Researcher: A glycine leaves a gap among the side chains of a helix in our target, the flagellar hook-length control protein FliK from Methylobacteriaceae. An 84-residue minibinder covers that helix and pairs with a neighbouring strand.

Target: MMKPELVEQHITAMTTASGNLLRQMEDEGLRYRVTVRPEDTGTLHVQVRELTPELTERIERCLSGMGMQVAIREG

Starting binder: PSKRLLKLMIKLAKIFLDILGIKKYVILKTKNGVKAYDKNGDLIVNVYYTKKGSIKIEVFRKYGDVQENIMTLEHPYPDPDLNQ

Predicted structure:
């Protein structure tokens, strides 16, 4: 996973999926600070200022298409 | 940043501009990356390479007179040329 083209593909996919999440949040009038970062090759870590079960489901739906597990926490 | 890294940073900024529906914008090179501004001069996206070897993307929206950072992405990017 150290080859530049593979890293760039992963960053692009993460950015696109995160953008789709951002668009969904704006469409619903939601204003949450969201931080997305990979911890390792298998997990995306998402930190949300005010977390609800509904928001958890939306984040998982938007980001699951990357083929990575999504770990969500409030903070 | 290297020519390859700069091209990637511009691409990443454009993803957010496109998703947010911003058709008229300017992307300006910074010391460690790029910043994208809309037609009103408001900063929308800041993309930069960190000292720890990652690409960081900050997305901003303006609500009235207040600019807020609403989303931050950070991803490792190993660059053998650390001055890029």
């Amino acid at each position: 996973m150290m080859k530049p083209e593979l890293v760039e593909q992963h960053i692009t996919a993460m950015t696109t999926a995160s953008g789709n999440l951002l668009r969904q949040m704006e469409d619903e009038g939601l204003r949450y600070r969201v931080t997305v970062r990979p911890e390792d090759t298998g997990t995306l870590h998402v930190q949300v200022r005010e977390l609800t079960p509904e928001l958890t489901e939306r984040i998982e739906r938007c980001l699951s298409g990357m083929g990575m597990q999504v770990a969500i926490r409030e903070g | 940043p290297s020519k390859r890294l700069l091209k990637l940073m511009i691409k990443l900024a454009k993803i957010f501009l496109d998703i947010l529906g911003i058709k008229k914008y300017v992307i300006l090179k910074t010391k460690n990356g790029v910043k994208a501004y809309d037609k009103n001069g408001d900063l929308i996206v800041n993309v930069y390479y960190t000292k720890k070897g990652s690409i960081k993307i900050e997305v901003f929206r303006k609500y009235g007179d207040v600019q807020e950072n609403i989303m931050t992405l950070e991803h490792p990017y190993p660059d053998p040329d650390l001055n890029q």

Modeller: All structures and outcomes here are computed, and none has experimental confirmation. Each candidate carries substitutions in the template, the best binder so far.

Researcher: Binder L73 touches target M14, T15 and S18, E74 pairs backbones with V36, and P76 rests on P38. Is L73F with E74D and P76R a predicted improvement?

Modeller: No, a step backward. F73 trades target S18 for V36 and P38, and D74 keeps the pairing. R76 leaves P38, which may contribute.

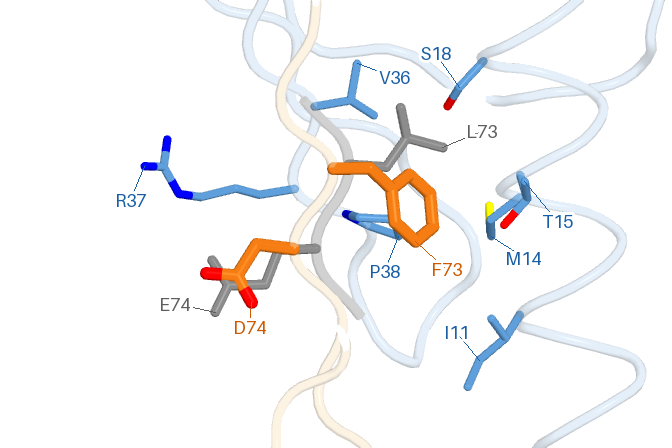
L73F and E74D near target M14, V36 and P38, with old side chains gray, new ones orange and target residues blue. The close-ups each come from a single predicted structure, whose polar contacts are dashed; the text goes by what most predictions agree on, which may be fewer bonds.

Researcher: Binder K11 touches target T12, while M71 lies against S18, L22 and V34. Should K11Y with M71K bind worse?

Modeller: Yes, far worse in the prediction. Y11 keeps its contact, but K71 shifts toward target L30 and Y32, and the strand pairing slips. A charge probably suits this greasy spot poorly.

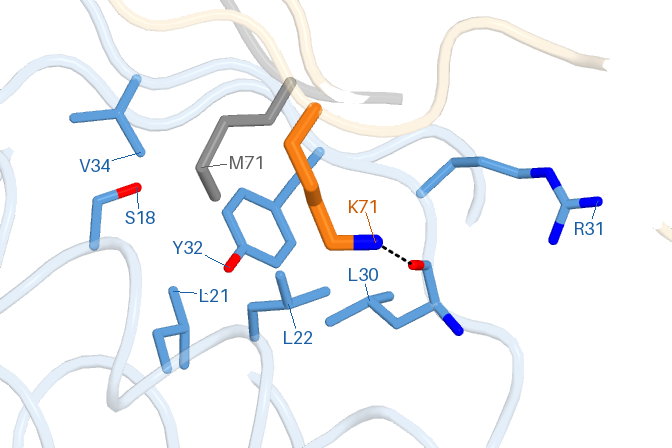
M71K near target S18, L22 and V34.

Researcher: Binder H75 hydrogen-bonds to target H10 and touches I11, M14 and P38. Y77 bonds to E8 and touches I11. How does H75V with Y77V compare?

Modeller: Its predicted affinity falls far short. V75 retains only target I11, which V77 merely grazes. Valines seem too short to replace these rings.

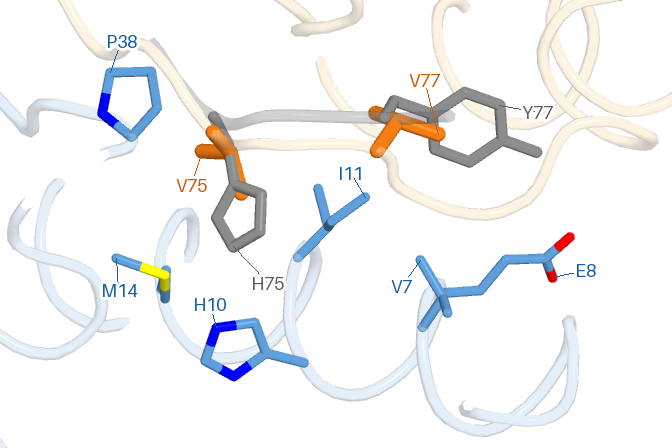
H75V and Y77V near target E8, H10, I11 and M14.

Researcher: Binder I70 touches target L22 and pairs with V34, as E74 does with V36. Would I70L with E74Y hold more firmly?

Modeller: No, about as firmly, by prediction. Both pairings survive, L70 adds target R31, and Y74 adds T35 and R37. Hydrogen bonds lost at binder H75 and Y77 may offset this.

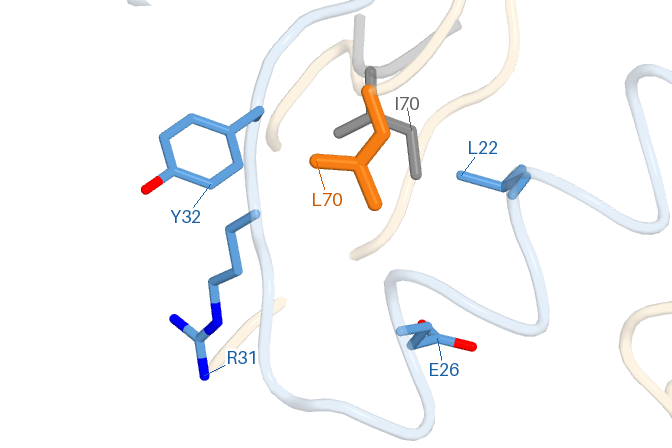
I70L near target L22 and R31.

Researcher: Binder R4 forms a salt bridge with target E8, E74 pairs with V36, and H75 bonds to H10. Is R4L with E74W and H75Y a predicted improvement?

Modeller: No, a step backward. W74 reaches target P38 and Y75 bonds to T15, but the salt bridge and H10 bond disappear. Either loss could matter.

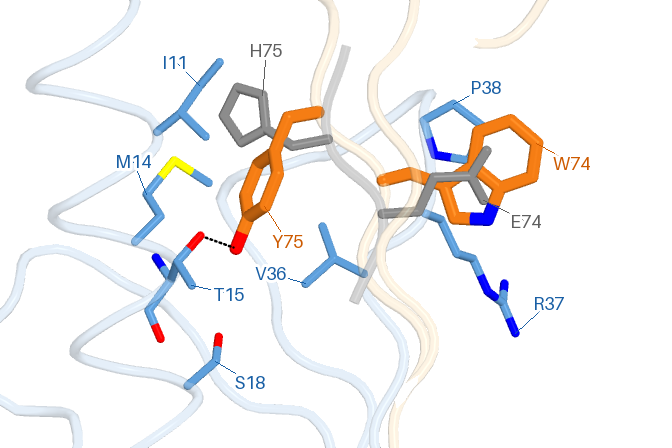
H75Y and E74W near target M14, T15 and P38.

Researcher: Binder V59 grazes target L22, E68 bridges to R31, and P76 rests on P38. Should V59T with E68D and P76F bind worse?

Modeller: Yes, it is predicted to. T59 meets target L22 and D68 switches to R33, while F76 only brushes I11 and P38. Proline may fit there more snugly.

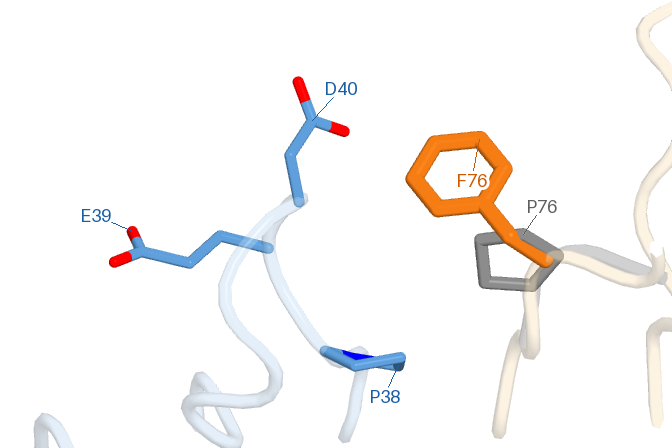
P76F near target P38.

Researcher: Binder T72 pairs with target V34 and V36, and H75 contacts H10, I11, M14 and P38. How does T72I with H75F compare?

Modeller: It outperforms the template in predicted affinity and replaces it. I72 keeps the pairing, while F75 settles among target I11, M14, V36 and T41. A nonpolar ring plausibly suits that pocket, though strand-friendly isoleucine may also help.

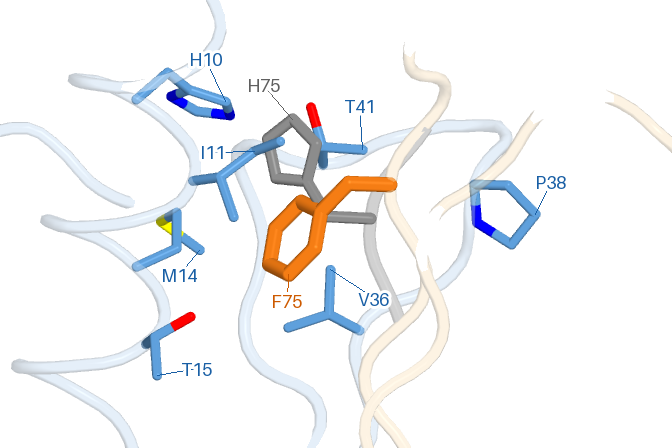
H75F near target I11, M14, V36 and T41.

Researcher: In the binder helix, L12 touches target I11 and T15, and L20 touches L22. Would L12F with L20F hold more firmly?

Modeller: No, less firmly in the model. F12 swaps target T15 for T12, and F20 stays on L22. The rings may be too bulky between the helices.

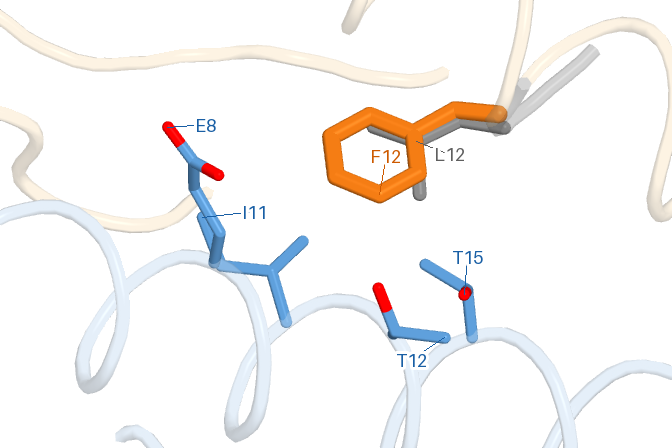
L12F near target I11, T12 and T15.

Researcher: Binder L73 now touches target S18, T35 and V36, and E74 contacts V36 and P38. Is L73I with E74D a predicted improvement?

Modeller: No, a large step backward. I73 trades target T35 for P38, D74 reaches R37, and binder F75 loses V36 and T41. Altered shape beside F75 may unseat it.

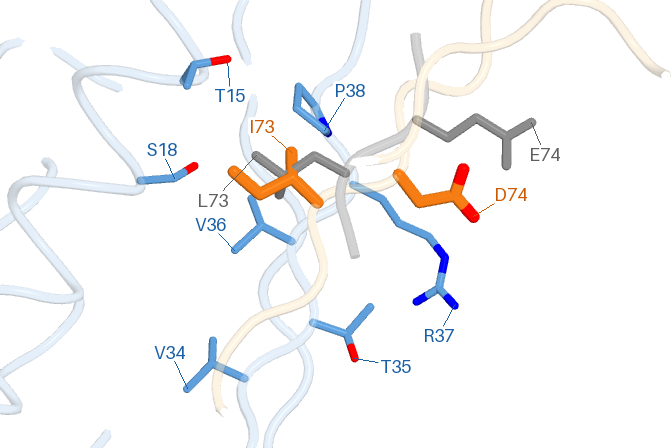
L73I and E74D near target V36, R37 and P38.

Researcher: Binder I15 touches target T15, and L20 touches L22. Should I15V with L20V bind worse?

Modeller: No, about the same is expected. Both contacts persist, and V20's backbone bonds to target R23. Smaller nonpolar groups apparently suffice.

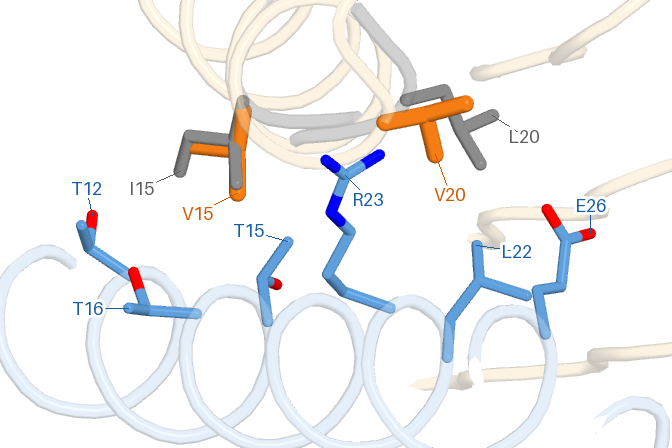
I15V and L20V near target T15, L22 and R23.

Researcher: Binder R4 bridges to target E8, and P76 rests on P38. How does R4E with P76L compare?

Modeller: It falls short in predicted affinity. L76 keeps target P38, but binder E4 and Y77 both lose E8. Repulsion between the glutamates is a plausible cause.

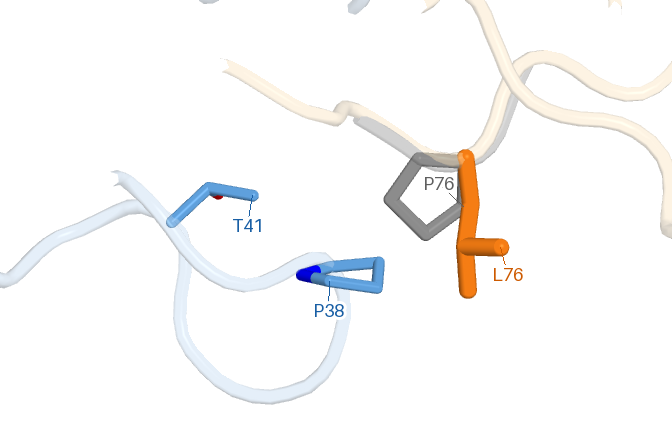
P76L near target P38.

Researcher: Binder I70 touches target L22 and Y32, and P78 touches M2. Would I70L with P78K hold more firmly?

Modeller: No, about as firmly in the model. L70 keeps target Y32 and its V34 pairing but loses L22, and K78 has no lasting contact. The lost contacts seem dispensable.

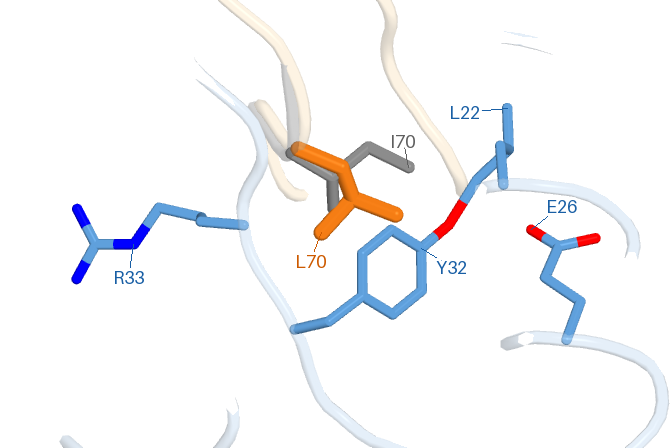
I70L near target L22 and Y32.

Researcher: Binder R4 pairs with target E8, and F75 sits among I11, M14, V36 and T41. Is R4V with F75L a predicted improvement?

Modeller: No, a large step backward. L75 misses target V36, and binder V4 and Y77 lose E8. An underfilled pocket and lost polar contacts may both count.

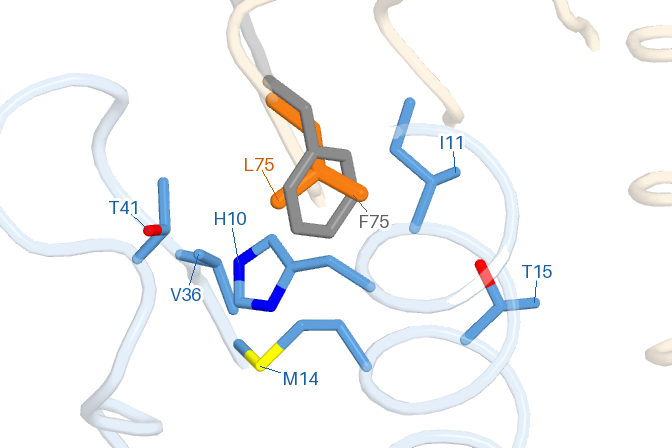
F75L near target I11, M14, V36 and T41.

Researcher: Binder L20 touches target L22, M71 touches S18, L22 and V34, and P78 touches M2. Should L20V with M71F and P78S bind worse?

Modeller: Yes, far worse by prediction. V20 keeps its contact, S78 loses its own, and F71 adds target L21, while binder I70 loses Y32 and F75 loses T41. Since earlier candidates tolerate changes at 20 and 78, I suspect the rigid ring at 71.

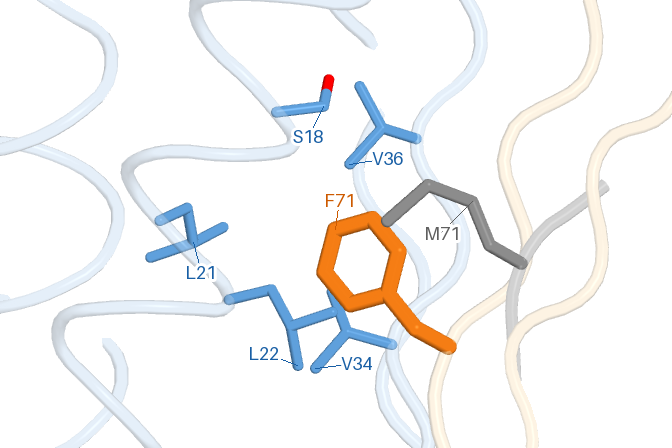
M71F near target S18, L21, L22 and V34.

Researcher: Binder K29 and Q67 make no lasting contact, while I70 touches target L22 and Y32. How does K29E with Q67E and I70E compare?

Modeller: Its predicted affinity closely matches the template's. E29 stays clear, E67 grazes target R31, and E70 pairs backbones with Y32 and V34. The new charges form no salt bridges, perhaps explaining the tie.

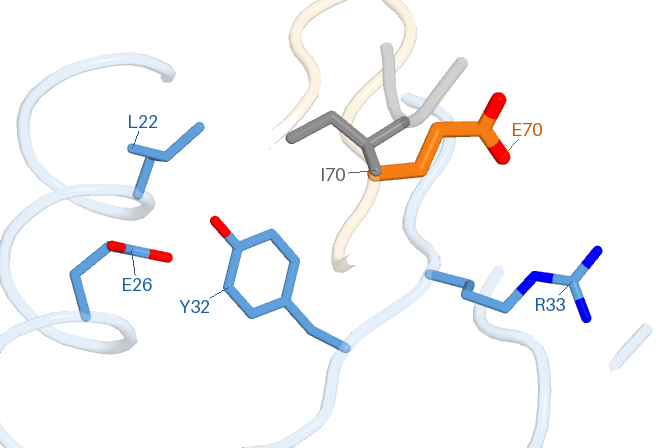
I70E near target Y32 and R33.

Researcher: Binder I15 touches target T15, and I19 covers G19 and R23. Would I15Y with I19Y hold more firmly?

Modeller: No, about as firmly in the model. Y15 only skims target T12 and T15, and Y19 keeps just G19. This edge seems to accommodate bulk without rewarding it.

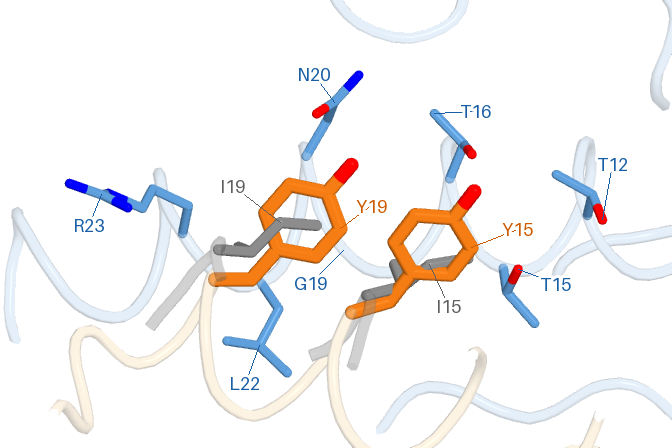
I15Y and I19Y near target T15, G19 and R23.

Researcher: Binder L12 touches target I11 and T15, R61 bridges to E26, and Y63 contacts E26 and R31. Is L12Q with R61A and Y63L a predicted improvement?

Modeller: No, roughly equal. Q12 adds hydrogen bonds to target T12 and T15, L63 keeps R31, and both links to E26 vanish. Those links may be minor, or the new bonds may compensate.

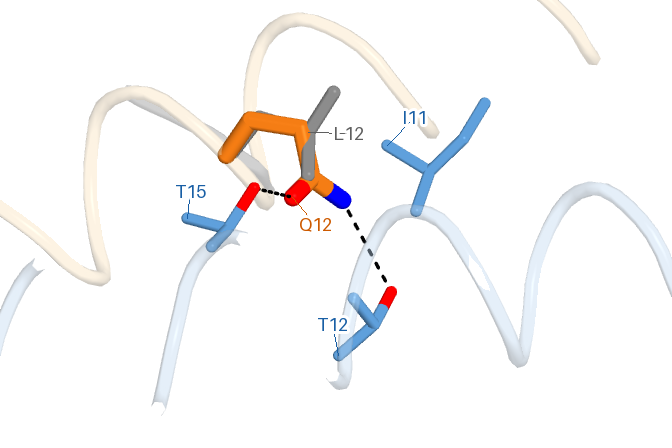
L12Q near target I11, T12 and T15.

Researcher: Binder K39 and Q67 lack lasting contacts, and I70 touches target L22 and Y32. Should K39E with Q67E and I70E bind worse?

Modeller: No, it is predicted to bind better and becomes the template. E67 bridges to target R31 and R49, and E70 to R33, so complementary charge probably helps. Yet the same pair only ties alongside K29E. Binder E39 touches nothing on the target, so contacts don't reveal why this background differs.

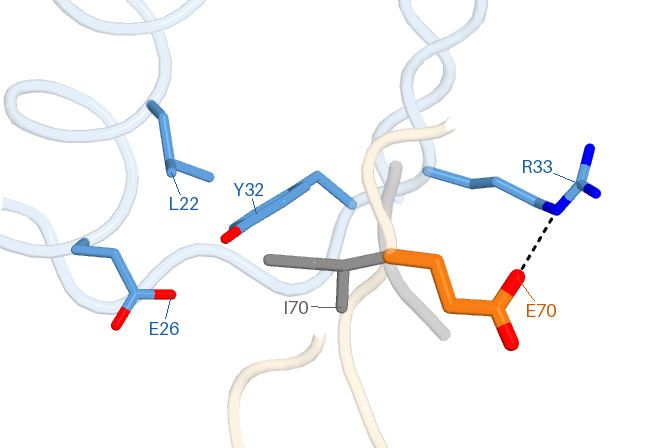
I70E near target Y32 and R33.

Researcher: Binder L73 touches target S18 and V36, while Y77 touches V7 and bonds to E8. How does L73Y with Y77F compare?

Modeller: It falls far short in predicted affinity. Y73 trades target S18 for M14, F77 cannot make the hydroxyl bond, and binder E67 loses R31. Poor fit at 73 and the missing hydroxyl are both plausible causes.

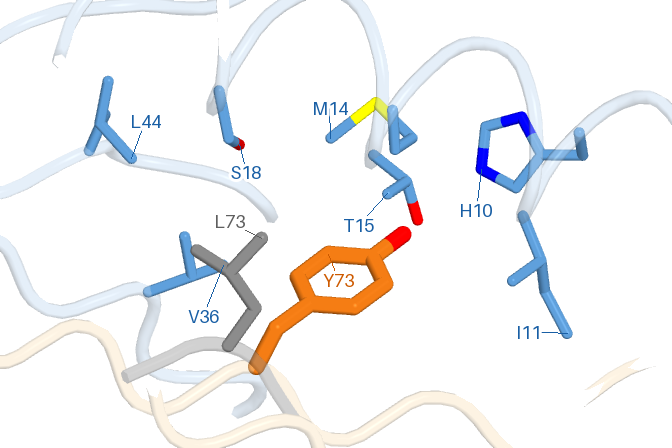
L73Y near target M14, S18 and V36.

Researcher: Which design is best overall?

Modeller: The one carrying K39E, Q67E, I70E, T72I and H75F, predicted to bind far better than the start, with a confidently modelled interface.

Final binder: PSKRLLKLMIKLAKIFLDILGIKKYVILKTKNGVKAYDENGDLIVNVYYTKKGSIKIEVFRKYGDVEENEMILEFPYPDPDLNQ

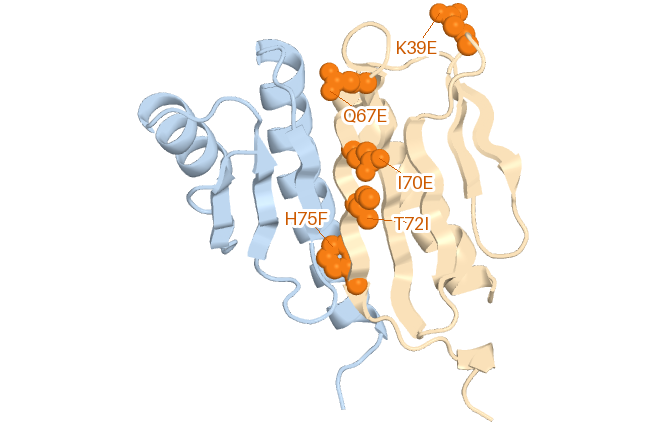
The final complex, with the target pale blue, the binder pale orange and side chains that differ from the start as orange spheres.

Researcher: What does this target want from a binder?

Modeller: The predictions favor a strand pairing with target V34 and V36 through binder positions 70, 72 and 74. Along it, they favor flexible, nonpolar methionine at 71, leucine at 73, and phenylalanine at 75 against target I11, M14 and V36. Glutamates at binder 67 and 70 can engage the target's arginines, depending on background, while binder R4 and Y77 hold target E8 and P76 rests on P38. In the binder helix, F16, never varied, covers target G19, and positions 15 and 19 are forgiving.

Substitutions come in groups, so individual blame is uncertain. Still, the predictions argue against lysine or a ring at binder 71, replacing leucine at 73, aliphatic residues at 75, paired rings at 12 and 20, and giving up the contacts with target E8.